Substitutions in a minibinder for a cyanobacterial antitoxin

The target is an addiction module antitoxin from Cyanophyceae, and the sequence shown may be one domain of it.

Target sequence: MLTDDKPVQVVLSELFLKEIKDLAKSYRSVRKDILPLINKLSNGEIIGVRLQGFDYEVYKVRVKNSDNKKGASGGYRVIYYVKTTDFIVLSNIYSKSDYENIDDSLIEKSIQQYLENLENNL

Starting minibinder sequence: EEEEEEDEDSNILMQKYYENQEKITKAKKALKKAGSGESKKKAKKRLIKLKVYQKLLKQLLNAFQ

A model of the two together, with the target as the first chain:
Amino acid sequence: MLTDDKPVQVVLSELFLKEIKDLAKSYRSVRKDILPLINKLSNGEIIGVRLQGFDYEVYKVRVKNSDNKKGASGGYRVIYYVKTTDFIVLSNIYSKSDYENIDDSLIEKSIQQYLENLENNL
Amino acid sequence: EEEEEEDEDSNILMQKYYENQEKITKAKKALKKAGSGESKKKAKKRLIKLKVYQKLLKQLLNAFQ
Repeated sequence: MLTDDKPVQVVLSELFLKEIKDLAKSYRSVRKDILPLINKLSNGEIIGVRLQGFDYEVYKVRVKNSDNKKGASGGYRVIYYVKTTDFIVLSNIYSKSDYENIDDSLIEKSIQQYLENLENNL
Repeated sequence: EEEEEEDEDSNILMQKYYENQEKITKAKKALKKAGSGESKKKAKKRLIKLKVYQKLLKQLLNAFQ
């Protein structure tokens, strides 16, 4: 029985990884900057603002961009969803310096791609 | 190859990767010492979680390729 197990599995979707690679071309610190979020989520913390309109619990959270010298104006936005109470998927990431928002359809695409990959796994 | 110190973030990620490898080694030993039933299930699940995190760290380390 997995009771009192506070650690949560945190995985990266394929689209999230693509978005990280693209951001790293402009913001070298992006991989380091998301580690504190991953650690908090792995410890069972749910943080950020819940987005409506999705079949899963989807959240948007602000992450500091260490390479952004404009001060407090920018940063990244990370979209993640709670697949189960012990299983979180990082769906998307973008820089507020590049985009005001991203479309819900991109989030839905990331979720559906990840779910399809799970069905194809052994 | 890793002589270029162009990315301090890679050093931090490597530190986390090796720290997690130590945890994986200990979790493997704990699984071998686990008897049966729920104790073995719990040890297995912890090992899986650590391996998932190891894959995540490796993916981030390889993001520049």

Every structure and every outcome described here is computed, not measured, so real experiments could disagree.

Take the starting design as the first parent sequence. Q59 sits in the binder's second helix, and the first step is Q59I, which trades a polar amide for a branched, greasy side chain. Does binding improve?

Prediction: Q59I is a poorer predicted binder, and the parent sequence stays. In the parent, Q59 packs against the target's L17. With isoleucine the model finds no placement it trusts, so new contacts cannot be read. Losing the polar amide may be part of the cost.

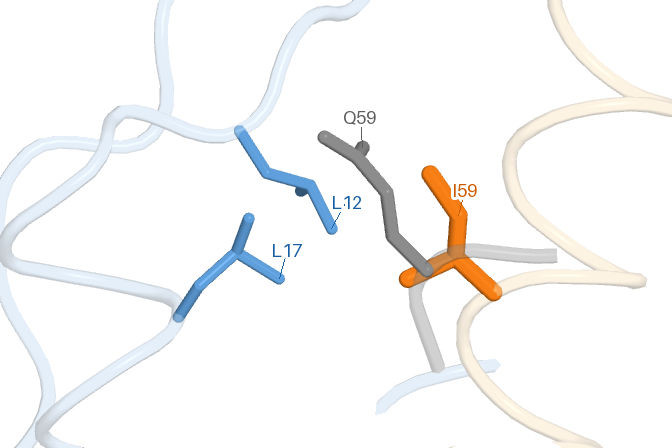
Q59I with the target's L12 and L17; the old side chain is gray, the new one orange and the target's residues blue. Here and below, any dashes link polar atoms that lie close in one sampled model; some don't hold up in repeat predictions, and the text doesn't count them.

Now the first helix. D9 carries a negative charge, and D9V replaces it with a small, uncharged, apolar side chain. What should follow?

Prediction: a predicted gain, so D9V joins the parent sequence. The aspartate had a salt bridge with the target's K32, touched S29 and bonded to S29's backbone. The valine gives all that up and rests on R31. The listed contacts alone would not have foretold a gain; perhaps an apolar side chain suits the carbon-rich part of R31.

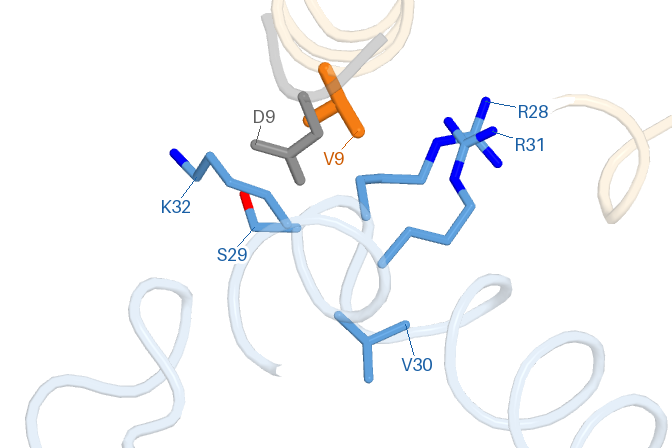
D9V with the target's R28, S29, V30, R31 and K32.

Return to the second helix, where L57R puts a long, positively charged side chain in place of leucine. Can this position take a charge?

Prediction: L57R is far inferior by the score and is dropped. L57 makes only marginal contact with the target's L35, and the arginine has no reliable modelled position. A likely reason is that a charge is poorly placed beside an apolar leucine.

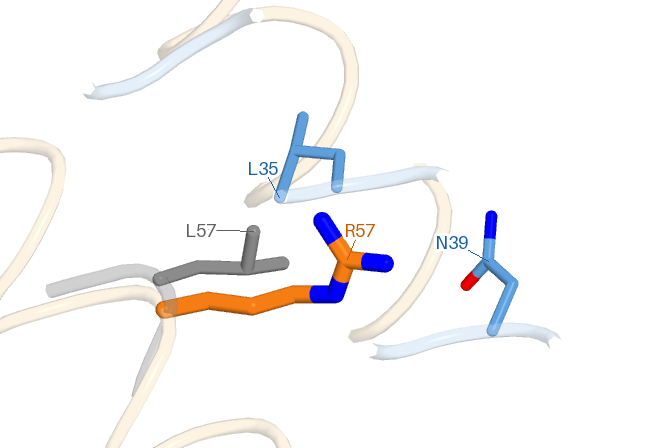
L57R laid onto the earlier design's pose, with the target's L35 and N39.

The opposite exchange comes next, also in the second helix: K45L removes a positive charge and supplies a greasy side chain. Is that a good trade?

Prediction: K45L is predicted to diminish binding, so lysine remains. The lysine packs on the target's P7, while the leucine reaches D5, K6 and P7. More neighbors, yet a worse result. One plausible reason is that leucine has no positive charge to offer near the acidic D5.

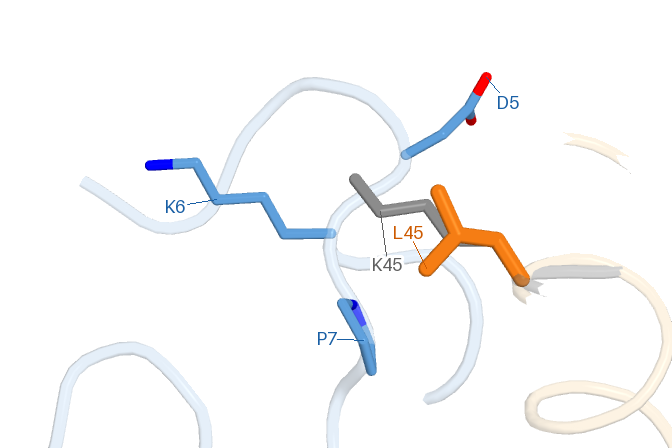
K45L, with the old binder laid onto the new pose, and the target's D5, K6 and P7.

Consider L60, near the end of the second helix. The step L60V keeps the side chain apolar but shortens it. Does that small trim matter?

Prediction: a large predicted loss, and the parent sequence stands. L60 packs on the target's L12, R31 and I34, and its backbone also hydrogen-bonds to R31. For valine the model offers no dependable pose. The shorter side chain probably fills this apolar site less well.

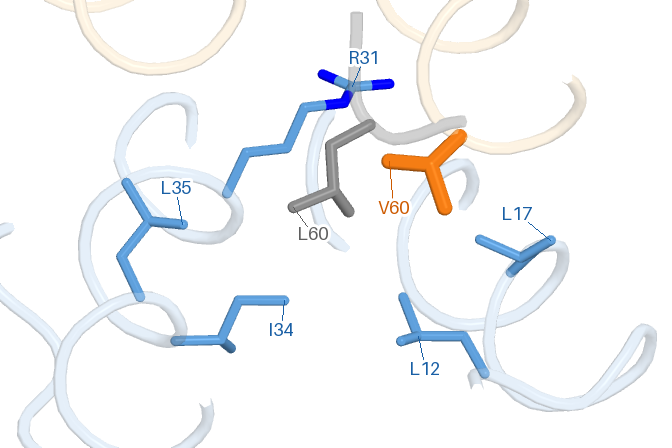
L60V with the target's L12, L17, R31, I34 and L35.

What of charge near the start of the first helix? E6Q keeps nearly the same size and shape but removes the negative charge.

Prediction: E6Q comes out level with the parent sequence by the score, and is not carried forward. The glutamate leans on the target's R28; the glutamine holds no lasting contact with the target. Since losing that contact changes so little, it probably contributes little in this parent.

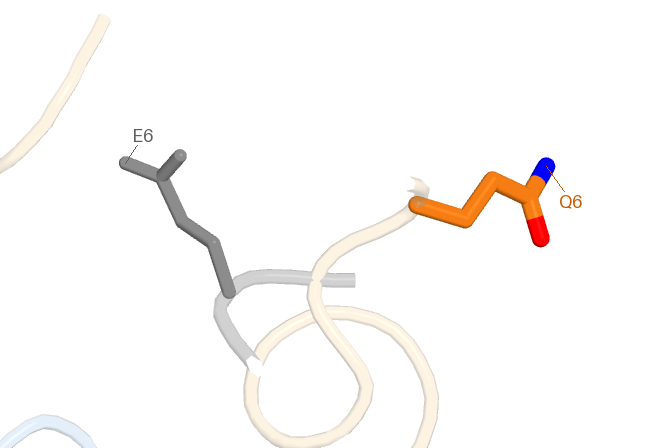
E6Q, with the old binder laid onto the new pose; no target residue is close enough to be drawn.

Further along the same helix is L13. Would a much larger aromatic side chain, in L13W, do more for the interface?

Prediction: L13W is a far poorer predicted binder, and leucine is kept. L13 packs on the target's R31 and L35. The tryptophan's placement is too uncertain to interpret, but its bulk may simply be too much for the space leucine occupies.

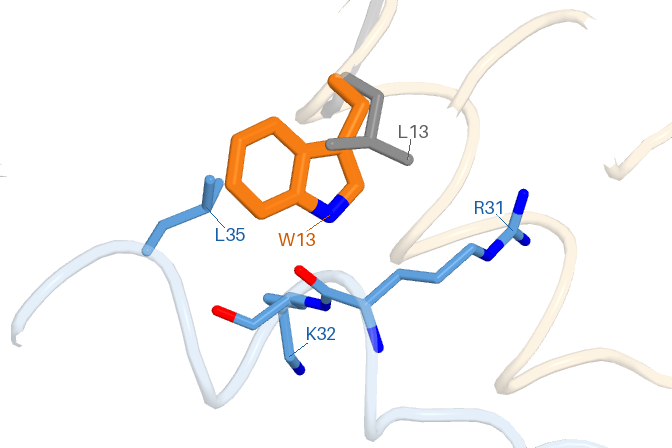
L13W laid onto the earlier design's pose, with the target's R31, K32 and L35.

Suppose the position is already aromatic. Y53W, in the second helix, swaps a phenol for the larger indole. Does one aromatic stand in for the other?

Prediction: Y53W is inferior by the score, so the tyrosine stays. Y53 packs on the target's I38, and no firm contacts can be assigned to the tryptophan. Greater size is again a possible reason, though the contacts cannot settle it.

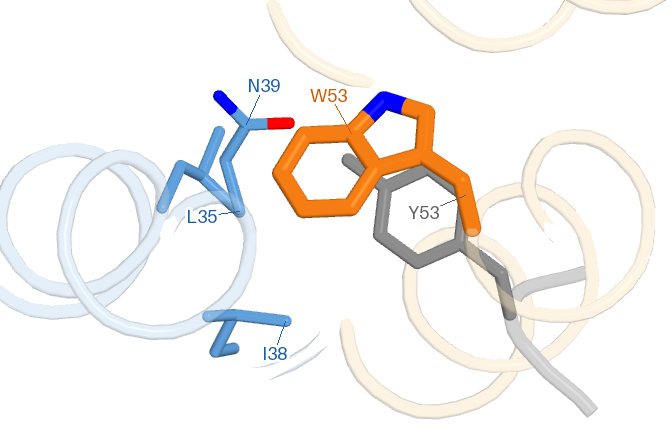
Y53W with the target's L35, I38 and N39.

Back to position 60, this time with L60M, which offers a longer, unbranched side chain that is still largely apolar. Is length what this site needs?

Prediction: L60M is expected to bind less well, and leucine survives again. It starts from the same contacts with the target's L12, R31 and I34, and methionine gets no trustworthy pose. With valine shorter and methionine longer, leucine's own size and shape seem to suit this site.

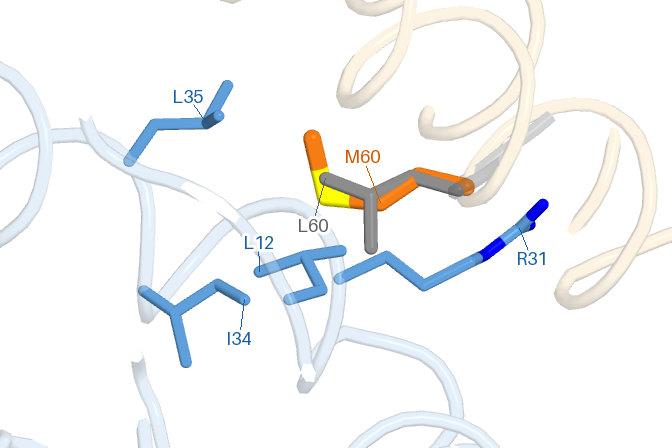
L60M laid onto the earlier design's pose, with the target's L12, R31, I34 and L35.

L56 lies one turn earlier in the second helix. L56T makes the side chain both smaller and more polar. How does the interface respond?

Prediction: a predicted loss, and L56 is retained. The leucine packs on the target's V10, L12 and I38, all apolar. The threonine's pose is not secure enough to read, but a hydroxyl is probably a weak partner for those three residues.

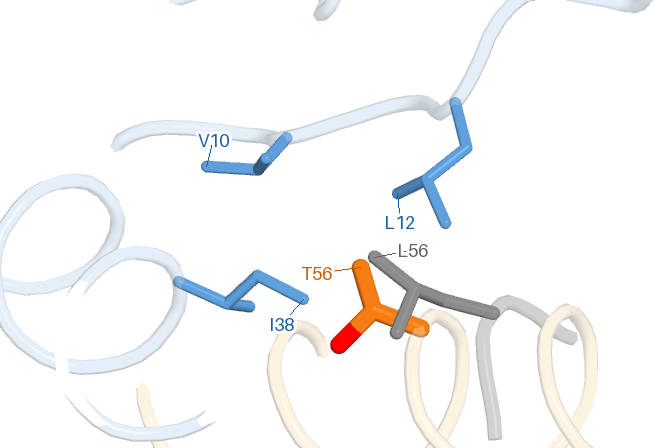
L56T with the target's V10, L12 and I38.

If smaller and polar is one test of position 56, L56Y is another: larger, aromatic, and still carrying a hydroxyl. Does the ring help?

Prediction: L56Y is predicted to diminish binding greatly, so it is set aside. The parent's leucine has the same three apolar neighbors, and the tyrosine cannot be positioned with confidence. Its added bulk is a likely problem.

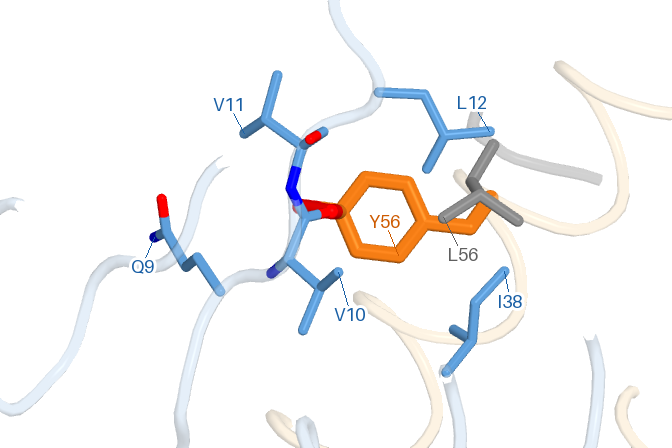
L56Y with the target's Q9, V10, V11, L12 and I38.

Then try L56V, which is close to threonine in size but has no hydroxyl. Which matters more here, size or polarity?

Prediction: L56V is a better predicted binder and enters the parent sequence beside D9V. Valine keeps the target's L12 and I38 but drops V10, which the binder's V52 now touches. Nearby, Y53 gains L35, I48 trades Q9 for P7, and K49 loses P7 and a bond to S42's backbone. Threonine and valine differ mainly in polarity, so a small, apolar side chain seems to be what fits.

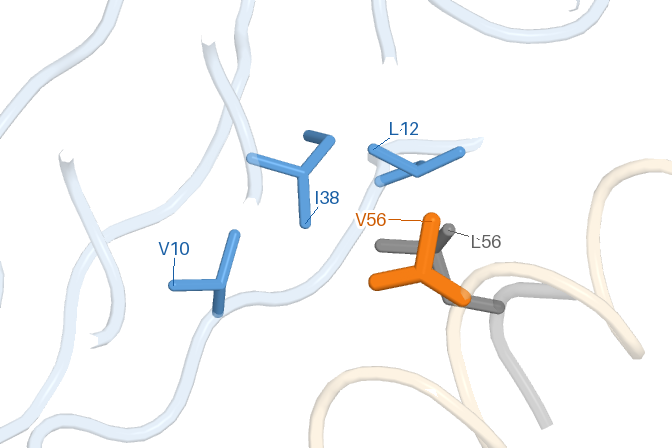
L56V with the target's V10, L12 and I38.

Beyond the second helix, in the closing loop, sits A63. A63I enlarges a very small side chain into a branched, apolar one. Is there room for it?

Prediction: A63I is predicted to boost binding, and it is carried forward. The alanine merely grazes the target's L17 and K21, while the isoleucine packs on both and on I20. Its larger apolar surface plausibly helps. Elsewhere, K45 gains contact with D5 and a bond to its backbone, and L60's backbone again bonds to R31; Q59 loses a bond to L12's backbone, and F64 loses I20 and A24.

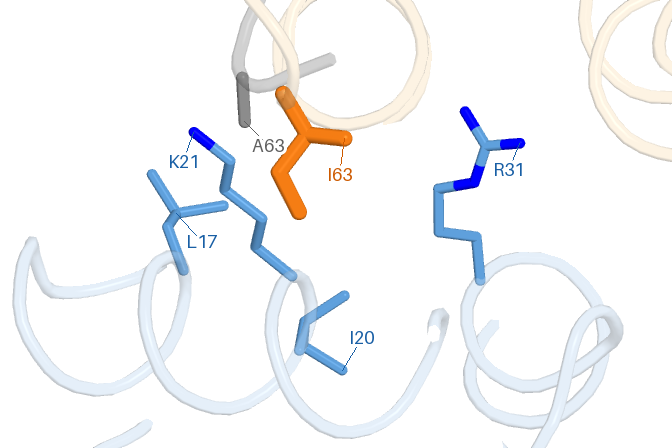
A63I with the target's L17, I20, K21 and R31.

Position 9 now holds valine. Would an aromatic ring with a hydroxyl, in V9Y, make better use of it?

Prediction: V9Y is about equal to the parent sequence by the score, and valine stays. The valine packs on the target's R31; the tyrosine touches R28, S29 and K32 instead, while the binder's I63 picks up R31. The new contacts appear only to offset what is lost.

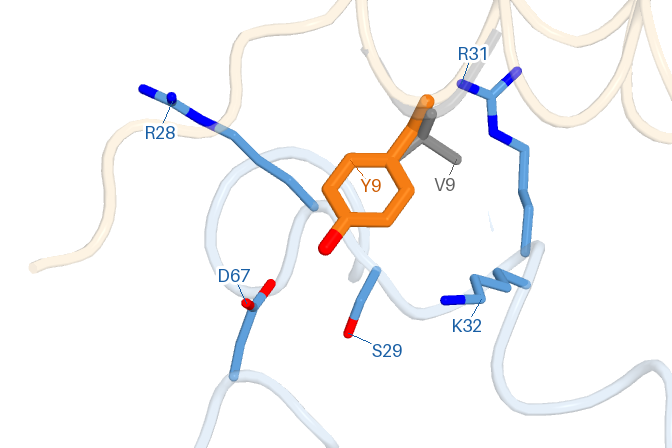
V9Y with the target's R28, S29, R31, K32 and D67.

In the middle of the second helix, V52A cuts an apolar side chain down to a single methyl group. Does less side chain mean less binding?

Prediction: V52A is far superior by the score, and alanine joins the parent sequence. Valine packs on the target's Q9 and V10; alanine keeps only Q9. Around it, K45 exchanges its bond to D5's backbone for a salt bridge with D86, I48 regains Q9 and K49 regains P7, but D7 and S10 lose their polar contacts with R31. The smaller side chain may let its neighbors settle better, though this mixed tally does not explain so large a gain.

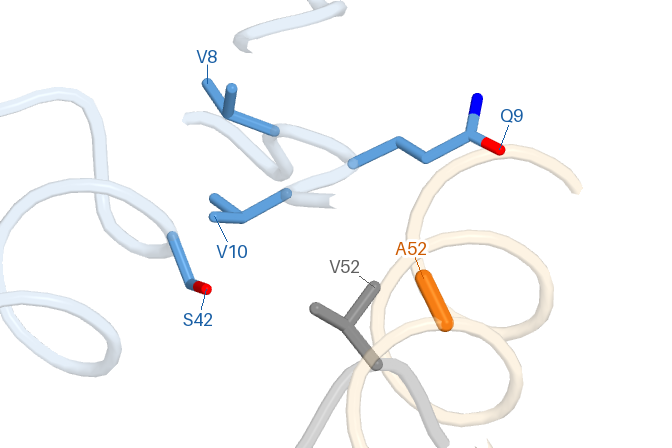
V52A with the target's V8, Q9, V10 and S42.

Position 59 has faced isoleucine. Does the smaller valine, in Q59V, fare any differently?

Prediction: a large predicted loss, so glutamine is kept. Both side chains pack on the target's L17, so the contacts do not explain the drop. Valine, like isoleucine, lacks glutamine's polar amide, which may be what is missed.

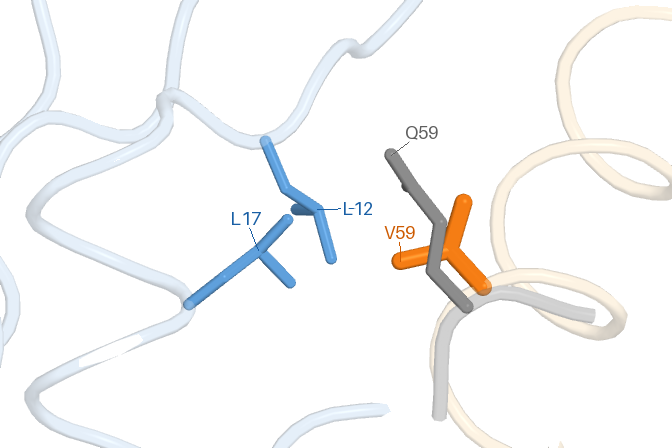
Q59V with the target's L12 and L17.

What happens at R46, also in the second helix, when R46Y turns a positive charge into an aromatic ring?

Prediction: almost no change, and the parent sequence is kept. Arginine and tyrosine alike make only slight contact with the target's P7, which fits a position that has little say in binding.

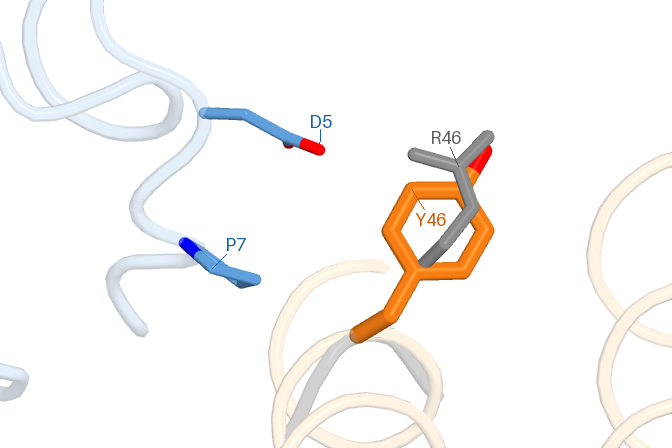
R46Y with the target's D5 and P7.

Three residues along is K49. K49F exchanges a long, charged side chain for a flat, apolar ring. Can the ring take over the lysine's work?

Prediction: K49F is a far poorer predicted binder, and lysine remains. The lysine packs on the target's P7, V8 and S42 and hydrogen-bonds to N43. Phenylalanine keeps P7 and S42 only, and its side chain cannot hydrogen-bond in lysine's place. K45 regains a bond to D5's backbone, which evidently does not compensate.

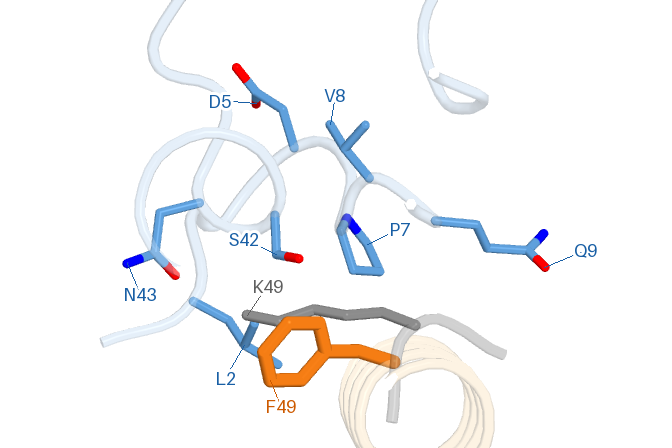
K49F with the target's L2, D5, P7, V8, Q9, S42 and N43.

The best design overall is therefore the one carrying D9V, L56V, A63I and V52A, predicted to be far better than the start.

Final minibinder sequence: EEEEEEDEVSNILMQKYYENQEKITKAKKALKKAGSGESKKKAKKRLIKLKAYQKVLKQLLNIFQ

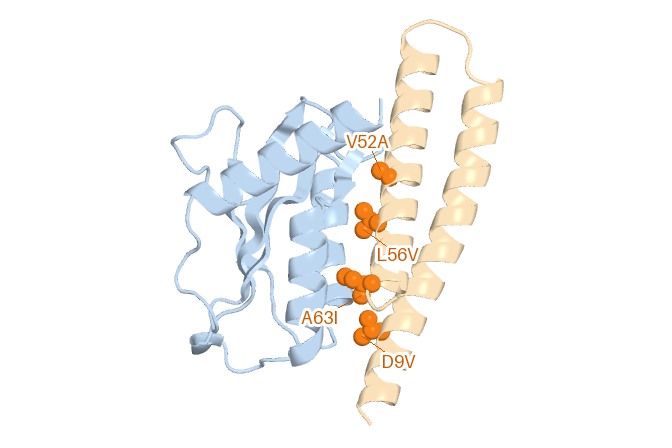
The whole final complex, with the target pale blue, the binder pale orange and the side chains that differ from the start shown as orange spheres.

What does this target want from a binder? The predictions favor a second helix with leucine at 60, facing the target's R31 and I34, and small apolar side chains at 56 and 52, facing L12 and Q9. They favor isoleucine at 63, against I20 and K21, and an uncharged side chain at 9, beside R31. Lysines suit 45 and 49, near D86 and N43, and glutamine suits 59, against L17, though its advantage is not fully explained. Leucine at 13 and tyrosine at 53 do better than tryptophan. What the predictions advise against is extra bulk at 13, 53 and 56, a hydroxyl at 56, and a positive charge at 57. Positions 6 and 46 tolerate the one substitution tried at each. Finally, a count of neighbors is a poor guide: K45L gains contacts and is predicted to lose, while V52A gives one up at its own position and is predicted to gain.